Substitutions in a minibinder against a Sphingosinicellaceae protein

The starting design was an 82-residue minibinder with three helices and a C-terminal tail, and it had no reliably predicted position on its target, a PEPxxWA-CTERM sorting domain-containing protein from Sphingosinicellaceae. All structures and effects on binding described here were computed, with each outcome judged from a predicted interface rather than measured.

Target sequence, possibly one domain of the protein: MASAILSLFASGTPVAAASVIGATTIRITNLVPTWLQVGEVQAFAAGSGVNVALASNGATAAGSGNYSAQSTPDKAIDGLAPVLFPDIYHSDSAAASEFLEITLLAPTDLASLAIFGRTDSNSDRDLFGISIFGASGQTLFTGQLDNRALNGGGNTLTFDVGAPGVPEPTTWAMLIAGSGLTGAAMRRRAAFAA

Starting binder sequence: QDILDLVAEFLRVLRETARRAGMSPEEAERYVEETRRELERVYDANGGSDAALKEAMQRAHEAARRRFRALGVEFPILPGLP

In silico complex, binder last:
């Protein structure tokens, strides 16, 4: 009997190595012990290149709980990136059980997936766990995206479906991570003196 | 975001919120001072690390949110903390 691990890696139906066929649900978690923050999710259909993770394309989003009334799941599917807190999904707590879940209008073969954080702070939180499910709740993909060095930018998971017309991660990294950093180190002691 | 400016703002809001929640002046000042000392301790113990201070700030912020919710008061949103 081939192990479940071998099934996950083998071509044909492995979640990591084959096409993601008939995706219905995308579930996002945080793999570091901190808040889940998601500015936008992009999920591009194989062939058409349409972003099916947009509310304007019929996607819906739900979360485990929101930090505030402004930081709701719909912020992750409104097509706005780069974004600042509070115009992001932000979980209520830092618990490992926090999640964002996007439901697509119809089962969709995916070419790629990208997740964007926030650009104002806390990009060190952006280690995302990803699970993709089909219409029957079957697991199509599990993996992760490590965006912690991208200042709210998004790396892309690319699925094996040929040569998709999806955006490259470097395009988004250039749009977001180009800013110089300036420091004012003399202020550090003032904060503690107050 | 300058984390040290955020520390100063957090402590100011912490003091204001403690007073709104009905904490005694002595209890409020002890809470603010204990919070300030812990942030300073973490900062100094880690060689002035912004990353260590940020983690300590986030813990202090969540503790404040829980404590004030238990008193029926919402802690104000400070955009750099969540």
């Amino acid at each position: 009997m081939a192990s479940a691990i071998l099934s996950l890696f083998a071509s044909g139906t492995p979640v990591a190595a084959a096409s993601v066929i008939g995706a219905t649900t995308i579930r996002i978690t945080n793999l570091v012990p901190t808040w889940l923050q998601v500015g936008e999710v992009q999920a591009f259909a194989a062939g058409s290149g349409v972003n099916v993770a947009l509310a304007s394309n019929g996607a819906t989003a739900a979360g485990s709980g929101n930090y505030s009334a402004q930081s709701t799941p719909d912020k992750a599917i409104d097509g706005l990136a780069p974004v600042l807190f509070p115009d992001i999904y932000h979980s209520d707590s830092a618990a490992a059980s926090e999640f964002l879940e996007i439901t697509l209008l119809a089962p969709t073969d995916l070419a790629s997936l990208a997740i964007f954080g926030r650009t104002d702070s806390n990009s060190d939180r952006d280690l995302f766990g990803i699970s993709i499910f089909g219409a029957s709740g079957q697991t199509l993909f599990t993996g992760q995206l490590d965006n912690r060095a991208l200042n709210g930018g998004g790396n892309t998971l690319t699925f094996d479906v040929g040569a998709p017309g999806v955006p490259e991660p470097t395009t988004w990294a250039m749009l977001i991570a180009g800013s110089g950093l300036t420091g004012a180190a003399m202020r550090r002691r003032a904060a503690f003196a107050a | 975001q300058d984390i040290l400016d955020l520390v100063a703002e957090f402590l100011r809001v912490l003091r204001e919120t403690a007073r709104r929640a009905g904490m005694s002046p002595e209890e409020a000042e002890r809470y603010v001072e204990e919070t300030r000392r812990e942030l300073e301790r973490v900062y100094d113990a880690n060689g002035g690390s912004d990353a260590a201070l940020k983690e300590a700030m986030q813990r202090a912020h969540e503790a404040a949110r829980r404590r004030f919710r238990a008193l029926g008061v919402e802690f104000p949103i400070l955009p750099g903390l969540p």

Each trial altered the incumbent, meaning the best design up to that point. Residues belong to the binder unless marked as the target's.

Trial 1 made Arg69→Met in the third helix. One would expect this variant to bind more weakly than the starting design. A positive charge gave way to a neutral, hydrophobic side chain, but neither design was placed well enough to tie the loss to a contact.

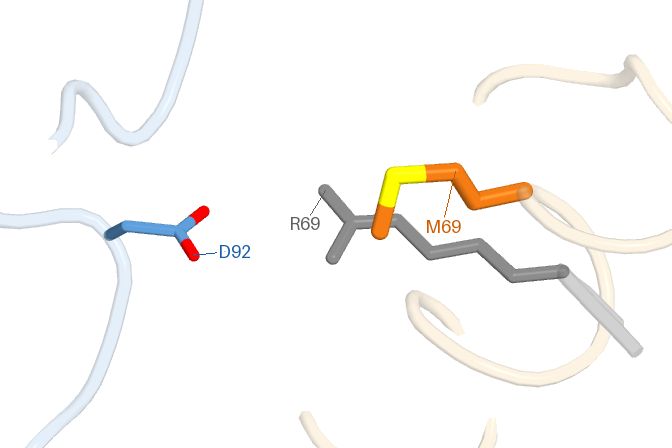
Arg69→Met near target Asp92, with the old side chain gray, the new one orange and the target blue. Here and below, any dashes link polar atoms that lie close in one sampled model; the text follows the consensus of the predictions, so the two can differ.

Trial 2 combined Leu4→Ser in the first helix, Lys54→Arg in the third and Gly80→Phe in the tail. Predicted affinity went down. The pose remained uncertain, and the effects of the three substitutions could not be separated.

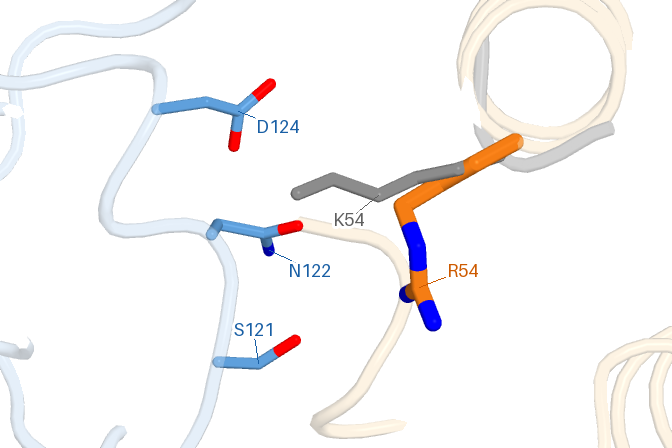
Lys54→Arg with target Ser121, Asn122 and Asp124.

Trial 3 made Arg65→Val in the third helix. The calculation suggested poorer binding. Valine removes a charge and suits a helix less well than arginine, though there were no dependable contacts to explain the result.

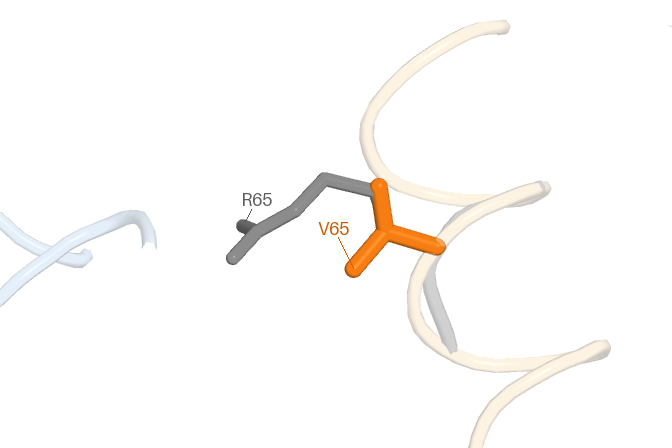
Arg65→Val, with the old binder laid onto the new pose and no target residue close enough to draw.

Trial 4 made Lys54→Gly, and the modelled interaction with the target was weakened. Glycine deletes the side chain and tends to loosen a helix. Either could have mattered, but the binder still had no settled position.

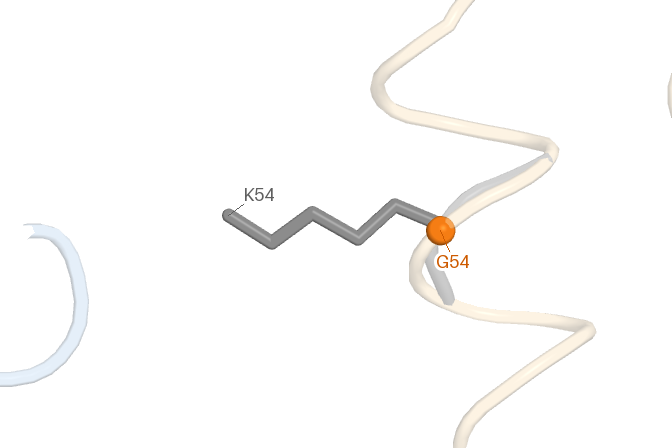
Lys54→Gly, with the old binder overlaid on the new pose and no target residue within drawing range.

Trial 5 made Gln58→Trp in the third helix. I read the prediction as roughly a non-event for binding. A large aromatic ring in place of an amide left the pose unresolved, and the starting design remained the incumbent.

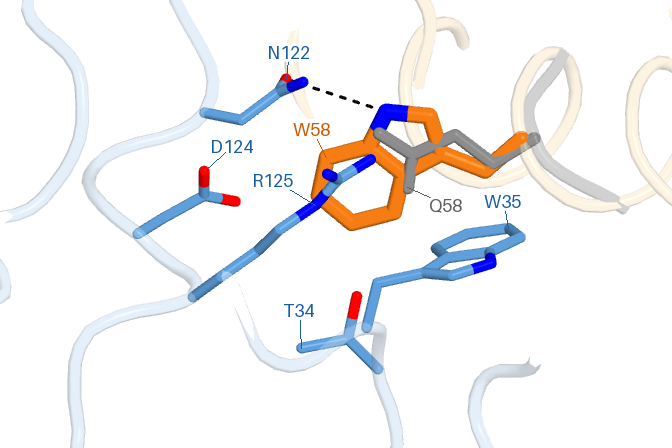
Gln58→Trp with target Thr34, Trp35, Asn122, Asp124 and Arg125.

Trial 6 made Glu62→Asp, also in the third helix. This variant would be expected to bind more tightly than the incumbent. A credible pose appeared, in which Asp62 rested against target Ser93 and hydrogen-bonded to the backbone of target Ala94. Aspartate keeps the negative charge on a side chain one methylene shorter, which probably put the carboxylate at a better distance from that backbone. Asp62 was carried forward.

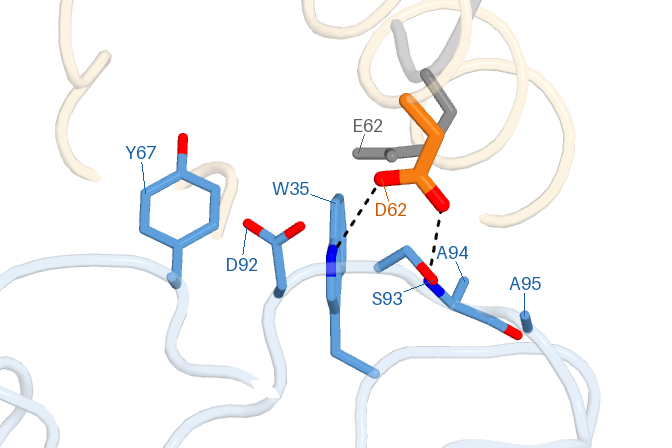
Glu62→Asp with target Trp35, Tyr67 and Asp92 through Ala95.

Trial 7 combined Leu4→Gln with Leu81→Ile and Pro82→Ala at the tip of the tail. Predicted affinity rose sharply. Leu4 had leaned on target Arg188, Ala191 and Phe192, whereas Gln4 had no lasting partner, and Val7 also left target Phe192. Those first-helix contacts therefore seemed dispensable.

The tail kept its partners. Ile81, like leucine, bonded through its backbone to target Arg125. Ala82, like proline, lay against target Tyr67 and Phe85 and made backbone hydrogen bonds to target Arg118, Asn122 and Arg125. Removing the proline ring may have eased that fit, but the contacts did not explain the gain, and no single substitution could be credited. All three entered the incumbent.

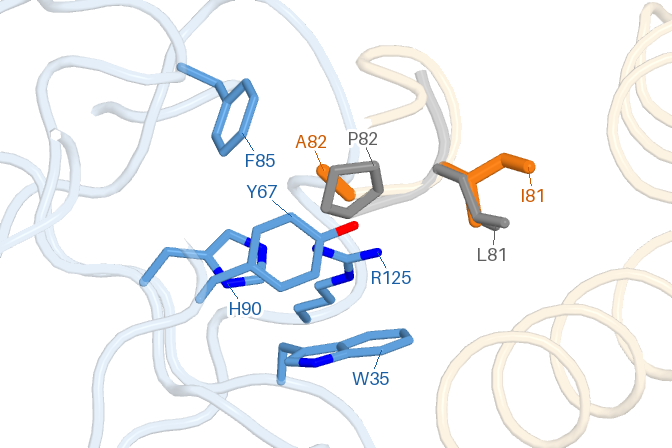
Pro82→Ala and Leu81→Ile with target Trp35, Tyr67, Phe85, His90 and Arg125.

Trial 8 made Arg69→Met on this new background. The calculation pointed to much poorer binding. Arg69 had formed a salt bridge with target Asp92, which uncharged methionine could not replace. The binder shifted, and Gln58, His61 and Asp62 lost contacts with target Thr34, Trp35 and Ser93, respectively, although Ala82 gained a backbone hydrogen bond to target His90. The salt bridge probably helped position the whole third helix.

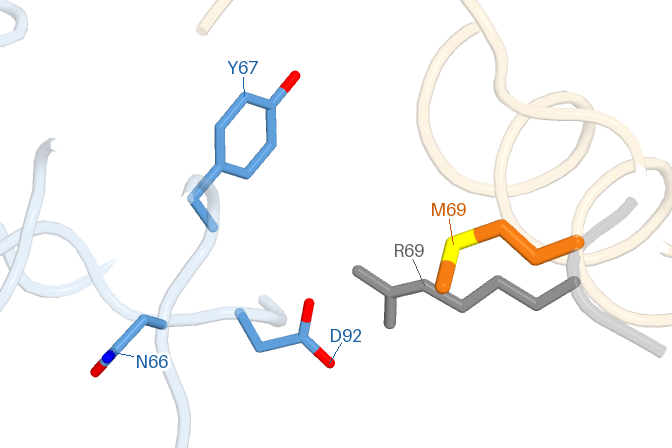
Arg69→Met with target Asn66, Tyr67 and Asp92.

Trial 9 combined Asp62→Arg, Ile81→Leu and Ala82→Gln. In this variant the computed interaction was greatly weakened. In the incumbent, Asp62 had touched target Trp35 and Ser93 and bonded to target Ala94, while both tail residues held target Arg125. Afterwards the binder could not be placed with confidence, and this trial alone could not say which change was responsible.

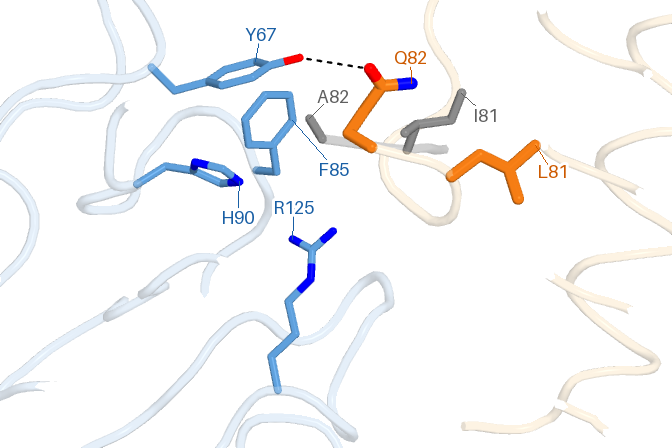
Ala82→Gln and Ile81→Leu with target Tyr67, Phe85, His90 and Arg125.

Trial 10 made Asp62→Arg alone. As I saw it, this was a large predicted loss for binding. The pose again became uncertain, so this substitution was enough to unsettle it. Arginine's side chain is long, positive and unable to accept a hydrogen bond from the backbone of target Ala94, so both size and chemistry probably counted against it.

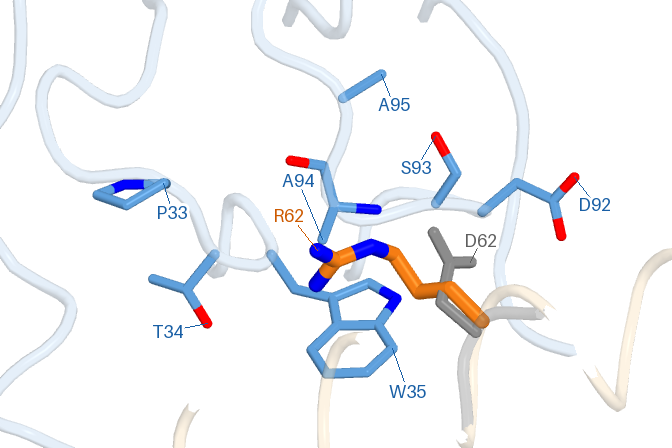
Asp62→Arg laid onto the earlier pose, with target Pro33 through Trp35 and Asp92 through Ala95.

Trial 11 made Ile77→Phe in the tail. One would expect weaker binding than with the incumbent. Phenylalanine met target Tyr67 and Phe85 as isoleucine had, but the pose moved. Pro79 gained backbone hydrogen bonds to target Ser121 and Asn122, and Ala82 reached target Trp35. In exchange, His61 lost its hydrogen bond to target Tyr67, and Ala82 let go of target Phe85 and Asn122. The larger ring apparently fitted only by displacing other parts of the interface.

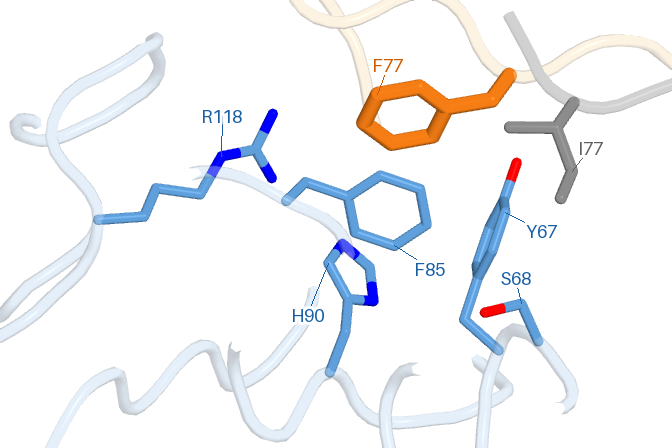
Ile77→Phe with target Tyr67, Ser68, Phe85, His90 and Arg118.

Trial 12 made Ala82→Gln alone, and predicted affinity fell. Gln82 kept alanine's packing partners and backbone hydrogen bonds, but the binder sat differently. Lys54 traded its salt bridge with target Asp124 for a hydrogen bond to target Ser121, and Gln58 switched from target Thr34 to target Asn122. His61 left target Trp35, while the Asp62 backbone gained a bond to target Tyr67. The cost of the longer side chain seemed to be paid along the helix.

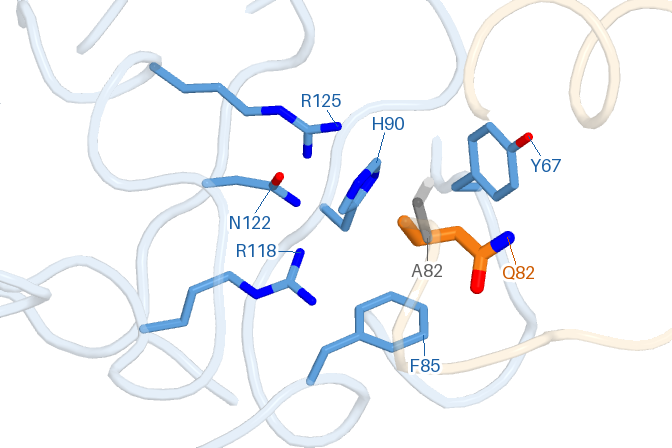
Ala82→Gln with target Tyr67, Phe85, His90, Arg118, Asn122 and Arg125.

Trial 13 made Ala82→Ile. The modelling suggested far poorer binding. Isoleucine touched target Trp35 and His90 as well as target Tyr67 and Phe85, but the pose shifted, and its backbone bonded to target His90 in place of target Asn122. I inferred that the branched side chain crowded this aromatic site, so that more contact did not mean a better fit.

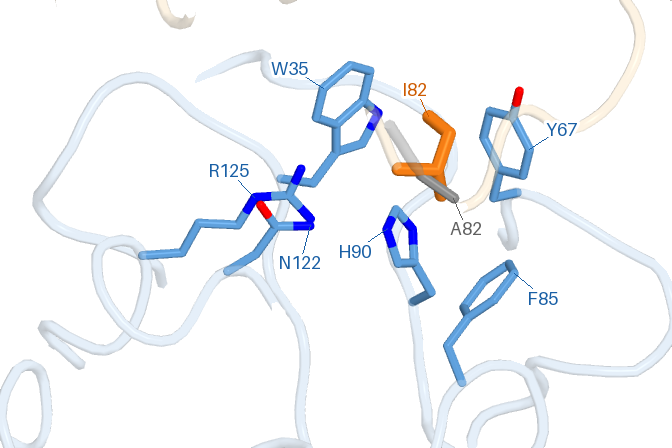
Ala82→Ile with target Trp35, Tyr67, Phe85, His90, Asn122 and Arg125.

Trial 14 made Gly80→Ala in the tail, and the modelled interaction was greatly strengthened. Glycine had only grazed target Asn122, whereas Ala80 made backbone hydrogen bonds to target Ser121 and Asn122. Gln58 also gained a hydrogen bond to target Arg125. Because the new tail bonds used the backbone, the methyl group probably acted by restricting a flexible segment to a shape that matched the target loop. This variant became the incumbent.

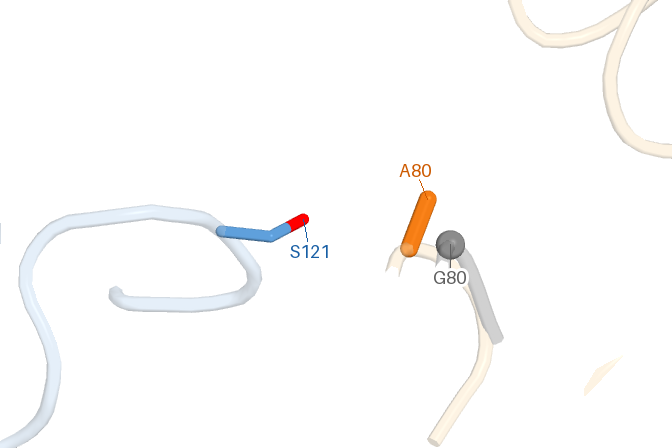
Gly80→Ala with target Ser121.

Trial 15 combined Lys54→Arg, Asp62→Arg and Ala82→Gln. I took the prediction as a heavy loss for binding. Lys54 had bonded to target Asn122 and paired with target Asp124, Asp62 had engaged target Trp35, Ser93 and Ala94, and Ala82 had seated the tail. No trustworthy pose survived. The changes at 62 and 82 had each been unfavorable alone, so little could be concluded about arginine at 54.

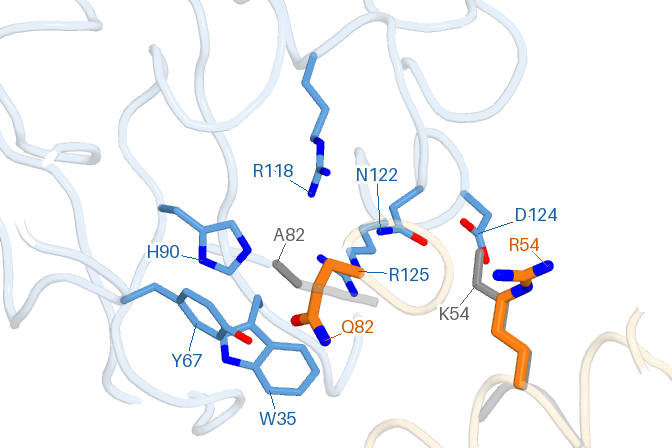
Ala82→Gln and Lys54→Arg laid onto the earlier pose, with target Trp35, Tyr67, His90, Arg118, Asn122, Asp124 and Arg125.

Trial 16 combined Asp62→Ile, Ile77→Met and Ile81→Trp. The variant would be expected to bind much more weakly than the incumbent. Ile62 still touched target Trp35 but lost target Ser93 and Ala94, including the hydrogen bond. Met77 stayed against target Tyr67 and Phe85, and Trp81 kept the backbone bond to target Arg125. As the pose moved, His61 settled against target Tyr67 and Gln58 lost target Arg125. The missing carboxylate was a plausible contributor, though it was not isolated here.

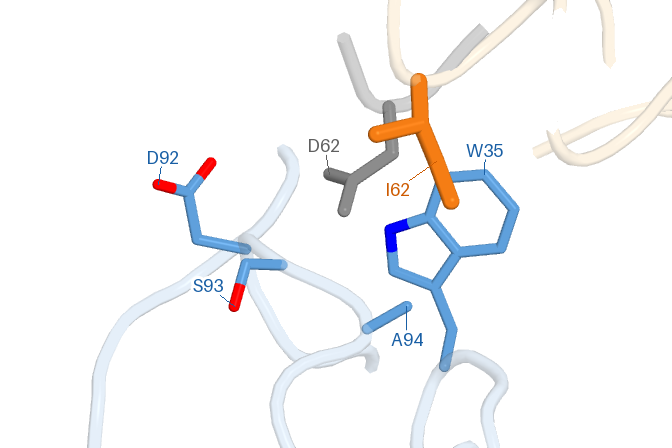
Asp62→Ile with target Trp35, Asp92, Ser93 and Ala94.

Trial 17 made Asp62→Ala, and predicted affinity went down. Alanine kept the contact with target Trp35 but no longer touched target Ser93 or bonded to target Ala94. Since alanine is unlikely to crowd the site, this suggested that the aspartate side chain made a contribution of its own.

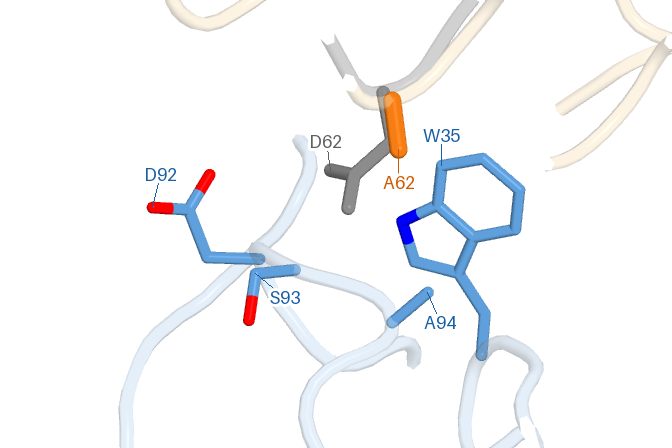
Asp62→Ala with target Trp35, Asp92, Ser93 and Ala94.

The best design overall came from trial 14 and carried Leu4→Gln, Glu62→Asp, Gly80→Ala, Leu81→Ile and Pro82→Ala. Its interface was confidently modelled, and it was predicted to bind far better than the starting design.

Final binder sequence: QDIQDLVAEFLRVLRETARRAGMSPEEAERYVEETRRELERVYDANGGSDAALKEAMQRAHDAARRRFRALGVEFPILPAIA

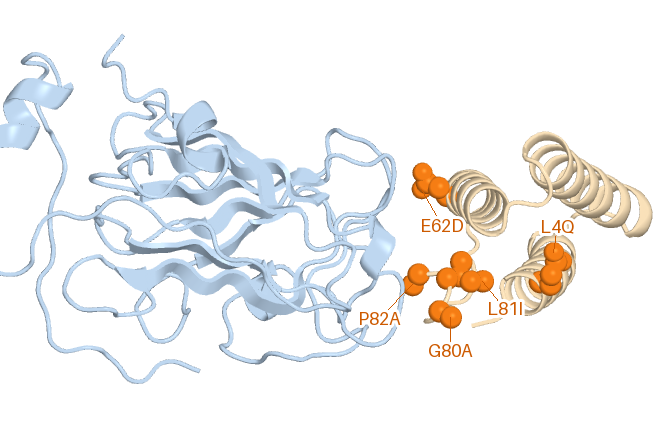
The final complex, with the target pale blue, the binder pale orange and the side chains that differ from the start as orange spheres.

For this target, the predictions favored a polar helix face and a closely fitted tail, both set against a site made mostly of loops. On the helix, positive side chains met the target's acids: Lys54 paired with target Asp124, and Arg65 and Arg69 with target Asp92. Gln58 and His61 lay against target Trp35 and hydrogen-bonded to target Arg125 and Tyr67, respectively. Position 62 did best with aspartate, a short hydrogen-bond acceptor for the backbone of target Ala94.

In the tail, the predictions favored modest hydrophobic side chains and an accessible backbone. Ile77 and Ala82 covered target Tyr67 and Phe85, with Pro79 also on the latter. The backbone from Pro79 to Ala82 bonded to target Arg118, Ser121, Asn122 and Arg125, and alanine was much preferred to glycine at 80. The changes they argued against were removing the charge at 69, replacing the aspartate at 62 (especially with arginine), enlarging 77 to phenylalanine, and putting a bulkier side chain such as glutamine or isoleucine at 82.